An arginine projecting from a helix, beside a pair of leucines, marked the site addressed by a nanobody (VHH) on EccD, a type VII secretion integral membrane protein from Eggerthella. Every structure and binding outcome described here came from computational prediction, and none was measured.

Target sequence, possibly a single domain of the protein: MRDEILVNVLLPATREAYDLWVPSALTVREASLLIARALASRAPARPDVVRGNALMSEDTGSLIDPSRVIGDIGLPHRARLVLV

Starting binder sequence: QWQLVESGGGLVQAGGSLRLSCTASGFRVSDAVSGWYRQTAGNEREWVAFIGTEGGTNYADSVKGRFTISRDNAKNTVYLQMNSLKPEDTAVYYCAAYLASGVTIIRYWGQGTPVTVSS

In silico complex, binder last:
Amino acid sequence: MRDEILVNVLLPATREAYDLWVPSALTVREASLLIARALASRAPARPDVVRGNALMSEDTGSLIDPSRVIGDIGLPHRARLVLV
Amino acid sequence: QWQLVESGGGLVQAGGSLRLSCTASGFRVSDAVSGWYRQTAGNEREWVAFIGTEGGTNYADSVKGRFTISRDNAKNTVYLQMNSLKPEDTAVYYCAAYLASGVTIIRYWGQGTPVTVSS
Repeated sequence: MRDEILVNVLLPATREAYDLWVPSALTVREASLLIARALASRAPARPDVVRGNALMSEDTGSLIDPSRVIGDIGLPHRARLVLV
Repeated sequence: QWQLVESGGGLVQAGGSLRLSCTASGFRVSDAVSGWYRQTAGNEREWVAFIGTEGGTNYADSVKGRFTISRDNAKNTVYLQMNSLKPEDTAVYYCAAYLASGVTIIRYWGQGTPVTVSS
């Protein structure tokens, strides 16, 4: 199993997307918090960095269950996600 | 500039216990996702246990119920308590930390600490 997974994360407010390597052992909740911290400098007004942080699959339009482990989801390489 | 230093490895008989420590400098462990990997000769390294910024823990199936990851923010240290050790647990154990920096996530590694479990 790869120890990291590449994802492409869209910030809706700026419409910018970023490629990030995320540890496959994290839950989606933990990954979203880490991603939000990484992208905080790009948000137009810095909202609470630890808040409103879930990942949505761009392809399905659905939130990903925050309790699931990233490596177990079966995300494709460079999966397109939205930080919401 | 950021460093992770592991300690606590060694030789132990099957059924025994060890506690590994990983002390960070240059960043606070409370701001990182931290964890442990292990590697045996000729194999890919595998993740063992992780602790998130909010304290949530995850374990590989092979160690659930035997290993416990914890964090002491005052000492800036992450621990792996390894109980009921088996010869299959013999490996070099590596501490890792993941930290948000700019628009990226940076991974830091410790030097590794060898653990040998004899039968």

Residues were numbered sequentially along each chain, without an antibody numbering scheme. In the starting model, all three binder CDRs met the target helix bearing Leu33, Leu34 and Arg37, while binder Arg107 formed salt bridges with target Asp3 and Glu4. Each step was made on, and compared with, the best design so far, termed the template.

Step 1 introduced p.Thr53Leu in CDR2, and predicted affinity was much higher. Threonine had only grazed target Arg37, whereas leucine packed against Leu33, Leu34 and Arg37. Binder Tyr37 also gained a hydrogen bond to the backbone of target Asp3, and binder Ile105 reached target Leu20. An aliphatic side chain probably suited the nonpolar patch formed by the leucines and the arginine stem. This variant became the template.

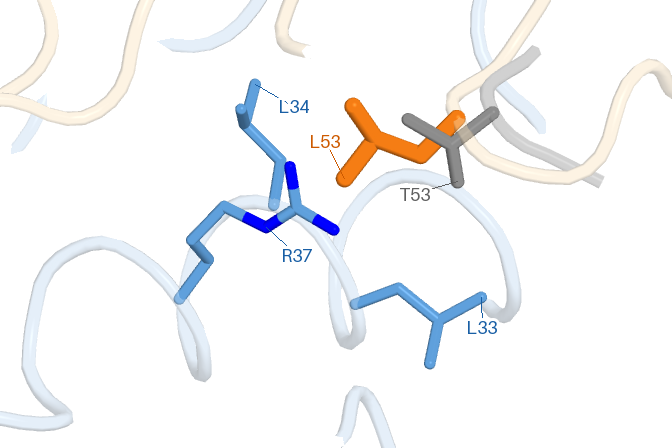
Close-up of p.Thr53Leu, with the old side chain in gray, the new one in orange and target Leu33, Leu34 and Arg37 in blue. Each close-up shows one of several predicted models, with close polar atoms joined by dashes; the discussion ignores those that don't recur across predictions.

In step 2, p.Thr104Asp/p.Ile105Thr in CDR3 gave much lower predicted affinity. Binder position 104 remained at the margin of the interface. Ile105 had lain against target Leu20 and Leu34; threonine kept only Leu34 of these and hydrogen-bonded to the backbone of target Trp21. Lost hydrophobic surface was a plausible cause, although the added charge could also have contributed.

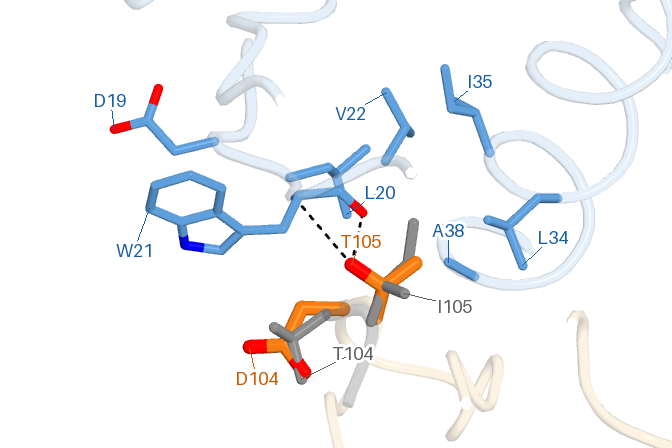
The p.Thr104Asp/p.Ile105Thr substitutions near target Leu20, Trp21, Leu34 and Ala38.

Step 3 combined p.Asp31Pro/p.Leu53Asn and lowered predicted affinity sharply. In CDR1, the salt bridge from Asp31 to target Arg37 gave way to a backbone hydrogen bond. Binder Asn53 still met Arg37 but no longer packed against target Leu33 or Leu34. A polar amide probably matched those leucines poorly, but its effect was not separated from that of the proline.

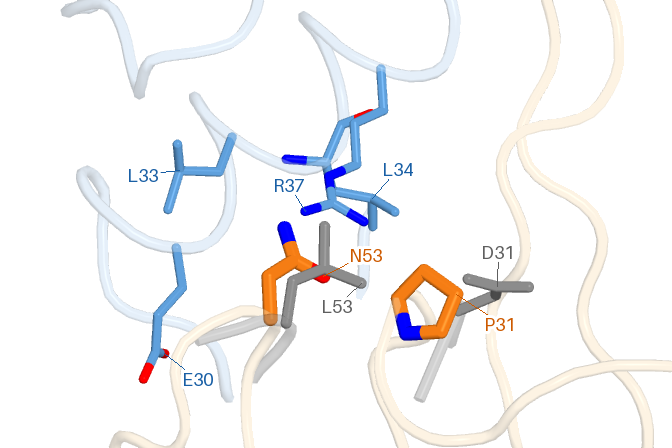
The p.Asp31Pro/p.Leu53Asn substitutions with target Glu30, Leu33, Leu34 and Arg37.

With p.Tyr98Val/p.Gly102Asp in step 4, predicted affinity was higher. Within CDR3, Val98 retained the tyrosine's contact with target Pro23 and added Leu34. Gly102 had scarcely met the target, whereas aspartate formed a hydrogen bond with target Ser41 and a salt bridge with Arg42. Binder Val103 gained a main-chain hydrogen bond with target Ala38, although framework Tyr37 lost contact with target Asp3. The pair appeared to seat CDR3 more closely along the helix, and both substitutions were carried forward.

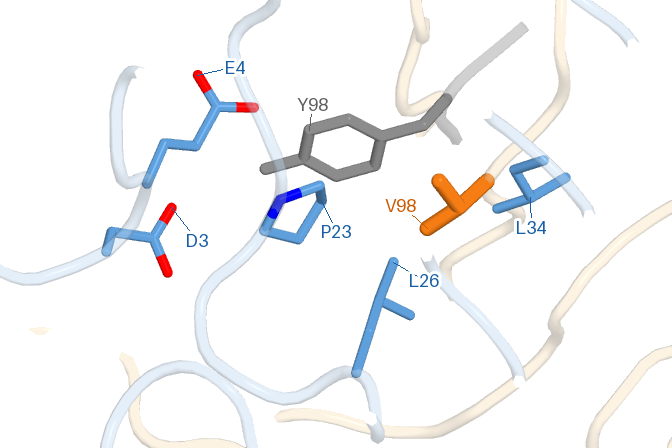
The p.Tyr98Val substitution among target Glu4, Pro23, Leu26 and Leu34.

Step 5 tested p.Ile105Asp, for which predicted affinity was far lower. In the current template, this CDR3 isoleucine rested against target Leu34 and Ile35. The variant could not be placed reliably, so its contacts were unknown. The likely difficulty was the cost of removing water from a carboxylate to set it against nonpolar side chains.

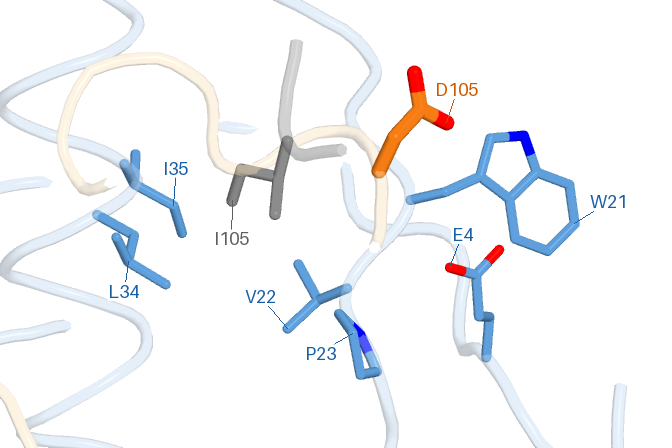
The p.Ile105Asp variant laid onto the template's pose, near target Val22, Leu34 and Ile35.

The CDR3 substitution p.Asp102Tyr, in step 6, left predicted affinity about the same. Tyrosine replaced the hydrogen bond to target Ser41 and the salt bridge to Arg42 with packing against both residues. Binder Val103 gained a backbone hydrogen bond to Ser41 and lost contact with target Leu39. The new interactions apparently offset the old, and the template kept Asp102.

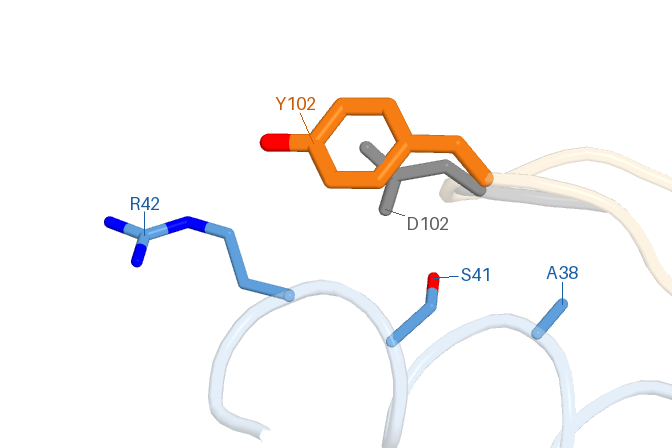
The p.Asp102Tyr substitution beside target Ala38, Ser41 and Arg42.

In step 7, p.Ala100Val made predicted affinity much lower. The methyl group of this CDR3 alanine had nestled among target Leu34, Arg37 and Ala38, and no dependable binding orientation emerged with valine. The space against the helix was probably too shallow for a branched side chain.

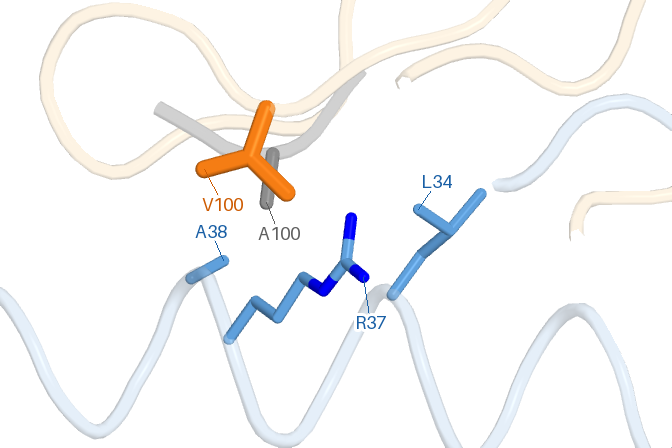
The p.Ala100Val substitution with target Leu34, Arg37 and Ala38.

Step 8, p.Val103Lys, produced no appreciable change in predicted affinity. Valine at this CDR3 position had contacted target Tyr18, Leu39 and Arg42. Lysine packed only against Tyr18 but preserved the main-chain hydrogen bond with target Ala38, which suggested that some of the side-chain packing was dispensable. Val103 stayed in the template.

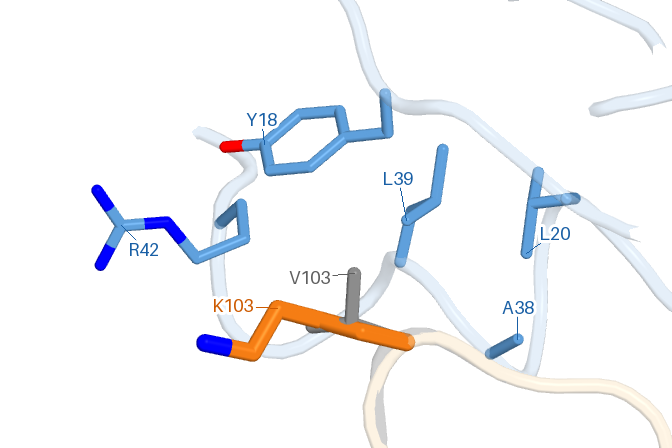
The p.Val103Lys substitution near target Tyr18, Ala38, Leu39 and Arg42.

After p.Thr104Ala in step 9, predicted affinity was essentially unchanged. Both side chains merely brushed target Leu20 and Ala38, so the threonine hydroxyl and methyl groups seemed to add little at this edge of CDR3. The substitution was not retained.

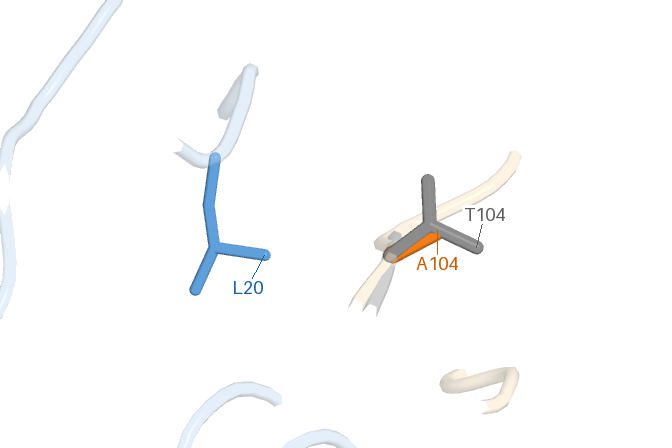
The p.Thr104Ala substitution beside target Leu20.

Step 10 paired p.Leu53Tyr/p.Val103Leu, and predicted affinity was lower. Each new residue kept its predecessor's target partners: Leu33, Leu34 and Arg37 for Tyr53, and Tyr18, Ala38, Leu39 and Arg42 for Leu103. In CDR1, however, Asp31 lost its salt bridge and Val33 lost contact with target Glu30 and Leu34. Added bulk may have displaced that loop, outweighing contacts gained elsewhere.

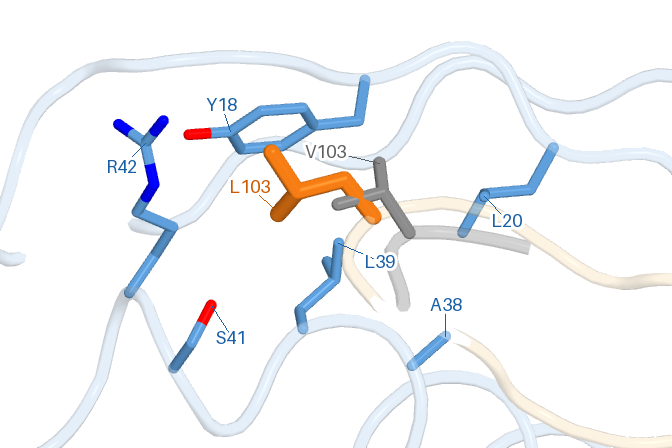
The p.Val103Leu substitution among target Tyr18, Ala38, Leu39 and Arg42.

Applied alone in step 11, p.Leu53Tyr also gave lower predicted affinity. The ring met the same target residues as leucine, but binder Val33 again parted from target Glu30 and Leu34, and binder Ala100 also left Leu34. New packing of binder Phe50 against target Pro23 and Leu26 did not compensate. Tyrosine was thus sufficient for a decline, perhaps because it held neighboring binder residues away from the helix.

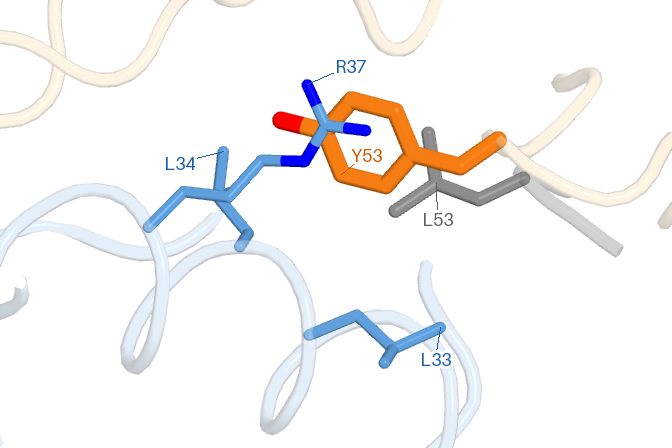
The p.Leu53Tyr substitution against target Leu33, Leu34 and Arg37.

In step 12, predicted affinity with p.Glu54Gly was lower than with the template. The CDR2 glutamate had packed against target Leu33, presumably through its methylene groups, whereas glycine made no consistent contact. Binder Leu53 also lost target Leu34. Removing the side chain may have both uncovered Leu33 and loosened the loop.

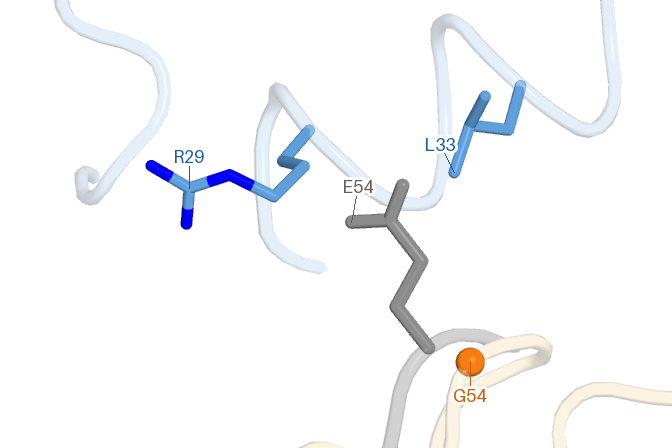
The p.Glu54Gly substitution near target Arg29 and Leu33.

Step 13 introduced p.Val103Asp/p.Arg107His into CDR3 and lowered predicted affinity. Asp103 gained a salt bridge with target Arg42 but gave up Leu39. His107 hydrogen-bonded to target Glu4 and the Trp21 backbone, in place of the arginine's salt bridges to Asp3 and Glu4. Framework Arg45 paired with target Asp3, while binder Asp31 lost its salt bridge. A mostly neutral histidine probably complemented the acidic patch less well, although neither substitution was tested alone.

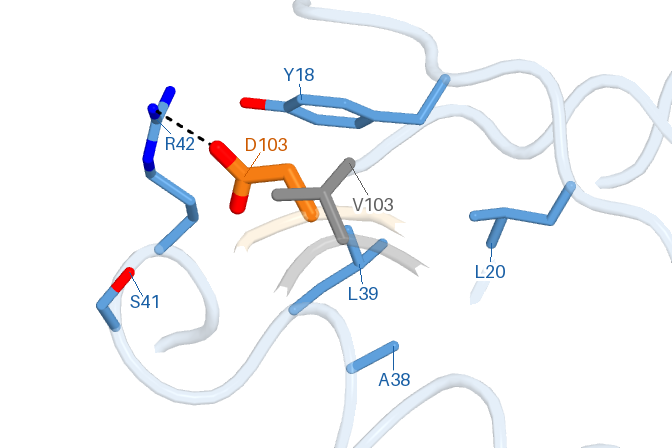
The p.Val103Asp substitution with target Tyr18, Ala38, Leu39 and Arg42.

For p.Ala100Val/p.Val103Tyr, in step 14, predicted affinity was much lower. Val100 was modelled against the same target residues as alanine, but Tyr103 lay against target Ser41 and Arg42, away from Tyr18 and Leu39 and without the hydrogen bond to Ala38. Binder Asp102 lost its hydrogen bond and salt bridge. Given step 7, crowding at position 100 could have accounted for the decline, leaving the tyrosine's share uncertain.

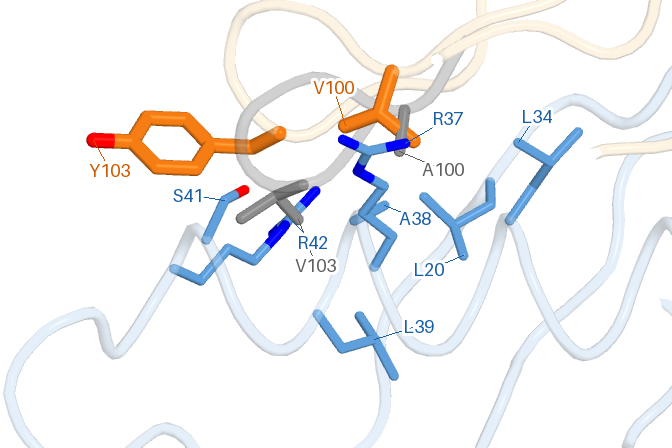
The p.Ala100Val/p.Val103Tyr substitutions along target Leu34, Arg37, Ala38, Ser41 and Arg42.

Step 15, p.Gly52Leu/p.Leu99Phe, resulted in far lower predicted affinity. In CDR2, Leu52 packed against target Glu30, which glycine had hardly reached, while CDR3 position 99 remained in glancing contact with target Leu34. Binder Leu53 lost target Leu34 and Arg37, and the salt bridge from binder Asp31 disappeared. Leu52 may have wedged CDR2 away from the helix, though an effect of Phe99 was not excluded.

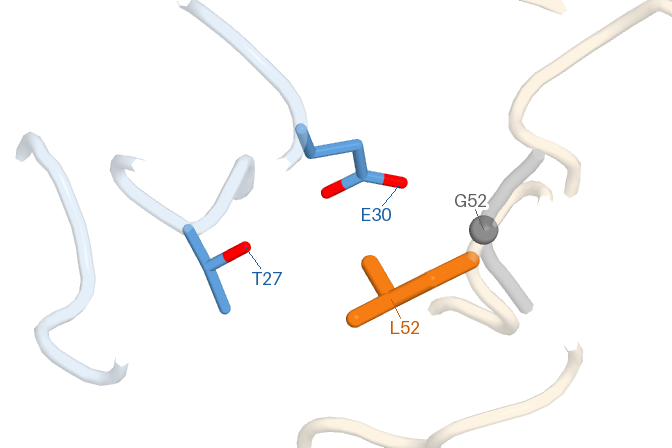
The p.Gly52Leu substitution beside target Thr27 and Glu30.

In step 16, p.Val33Ala/p.Val98His/p.Leu99Tyr/p.Val103Gly left predicted affinity roughly level. Binder Ala33 kept target Leu26 and Leu34 but lost Glu30. His98 stayed against target Pro23 and exchanged Leu34 for packing and a hydrogen bond with Glu4, while Tyr99 had no stable partner. Gly103 retained only the main-chain hydrogen bond with target Ala38. Gains, including a salt bridge from framework Arg45 to target Asp3, may have balanced the losses, and the template was unchanged.

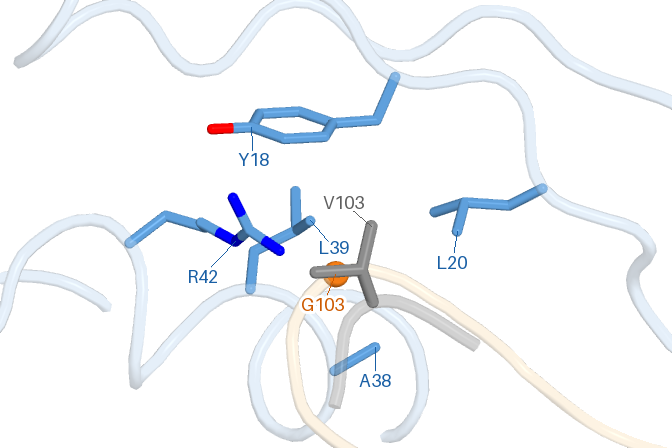
The p.Val103Gly substitution near target Tyr18, Ala38, Leu39 and Arg42.

Step 17 tested p.Ala100Ile/p.Val103Leu, and predicted affinity was markedly lower. The modelled complex was too uncertain to show what replaced the template's CDR3 contacts along the helix. Isoleucine, like valine, branches close to the backbone, so the outcome was consistent with limited room at binder position 100, without ruling out a contribution from Leu103.

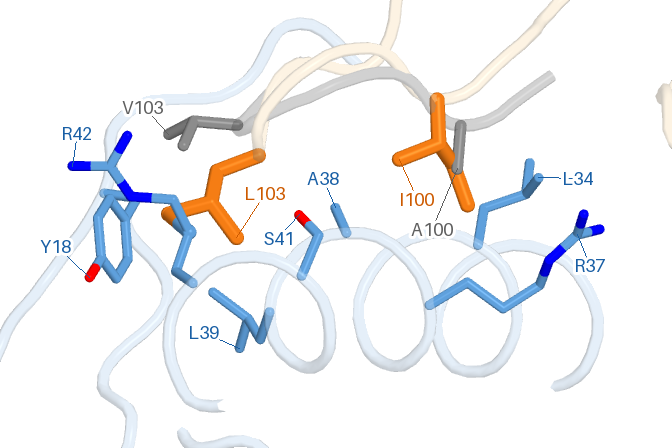
The p.Ala100Ile/p.Val103Leu substitutions with target Tyr18, Leu34, Arg37, Ala38 and Arg42.

With p.Asp31Gln/p.Leu53Val/p.Thr104Gln/p.Ile105Leu in step 18, predicted affinity was higher. Gln31 gave up the salt bridge to target Arg37, Val53 packed only against target Leu33, and Gln104 remained peripheral. Leu105 kept target Leu34 and Ile35 and additionally reached Val22. A better fit on that hydrophobic surface may have helped, but the contacts did not fully explain the gain, and no single substitution could be credited. All four were retained.

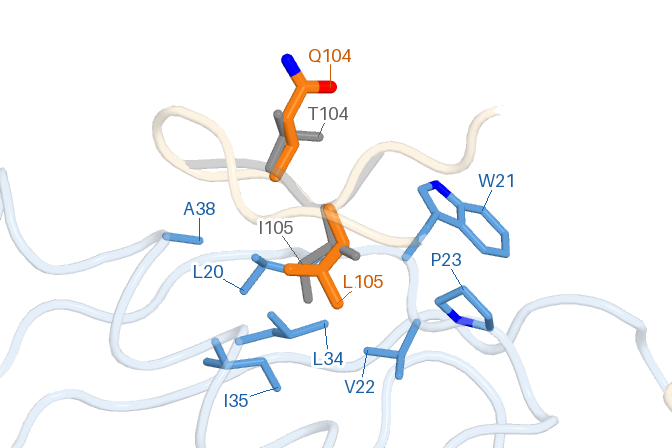
The p.Thr104Gln/p.Ile105Leu substitutions among target Leu20, Val22, Leu34, Ile35 and Ala38.

The step 18 variant was the best design overall, with a confidently modelled interface and much higher predicted affinity than the starting binder. It differed from the start by p.Asp31Gln/p.Thr53Val/p.Tyr98Val/p.Gly102Asp/p.Thr104Gln/p.Ile105Leu.

Final binder sequence: QWQLVESGGGLVQAGGSLRLSCTASGFRVSQAVSGWYRQTAGNEREWVAFIGVEGGTNYADSVKGRFTISRDNAKNTVYLQMNSLKPEDTAVYYCAAVLASDVQLIRYWGQGTPVTVSS

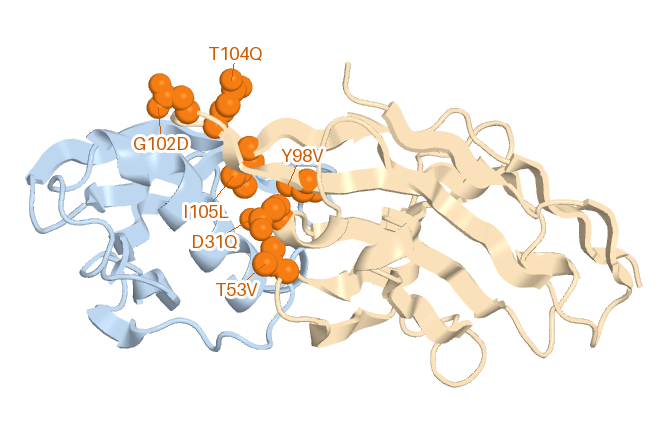
The whole final complex, with the target in pale blue, the binder in pale orange and side chains differing from the start as orange spheres.

Taken together, the predictions favored a binder that surrounded target Leu34 and its neighbors with aliphatic side chains of closely matched size. On the binder, this meant leucine or isoleucine at 105, alanine at 100 and leucine or valine at 53, supported by Glu54 and by valines at 33 and 98 that appeared more replaceable. Polar contacts flanked this core: binder Arg107 faced target Asp3 and Glu4, and binder Asp102 faced target Ser41 and Arg42, where tyrosine served about equally well. Binder position 103 accepted lysine or, in combination, glycine, both keeping the main-chain hydrogen bond to target Ala38. Position 104 accepted alanine or, in combination, glutamine, and the salt bridge from position 31 was not essential.

The predictions disfavored branched residues at binder position 100, aspartate at 105, tyrosine at 53 and glycine at 54. Binder Asn53, Thr105, Leu52 and His107 were also suspect, although each was seen only alongside another substitution. Extra bulk or new polar contacts were generally unfavorable when they came at the expense of close nonpolar packing against the target helix.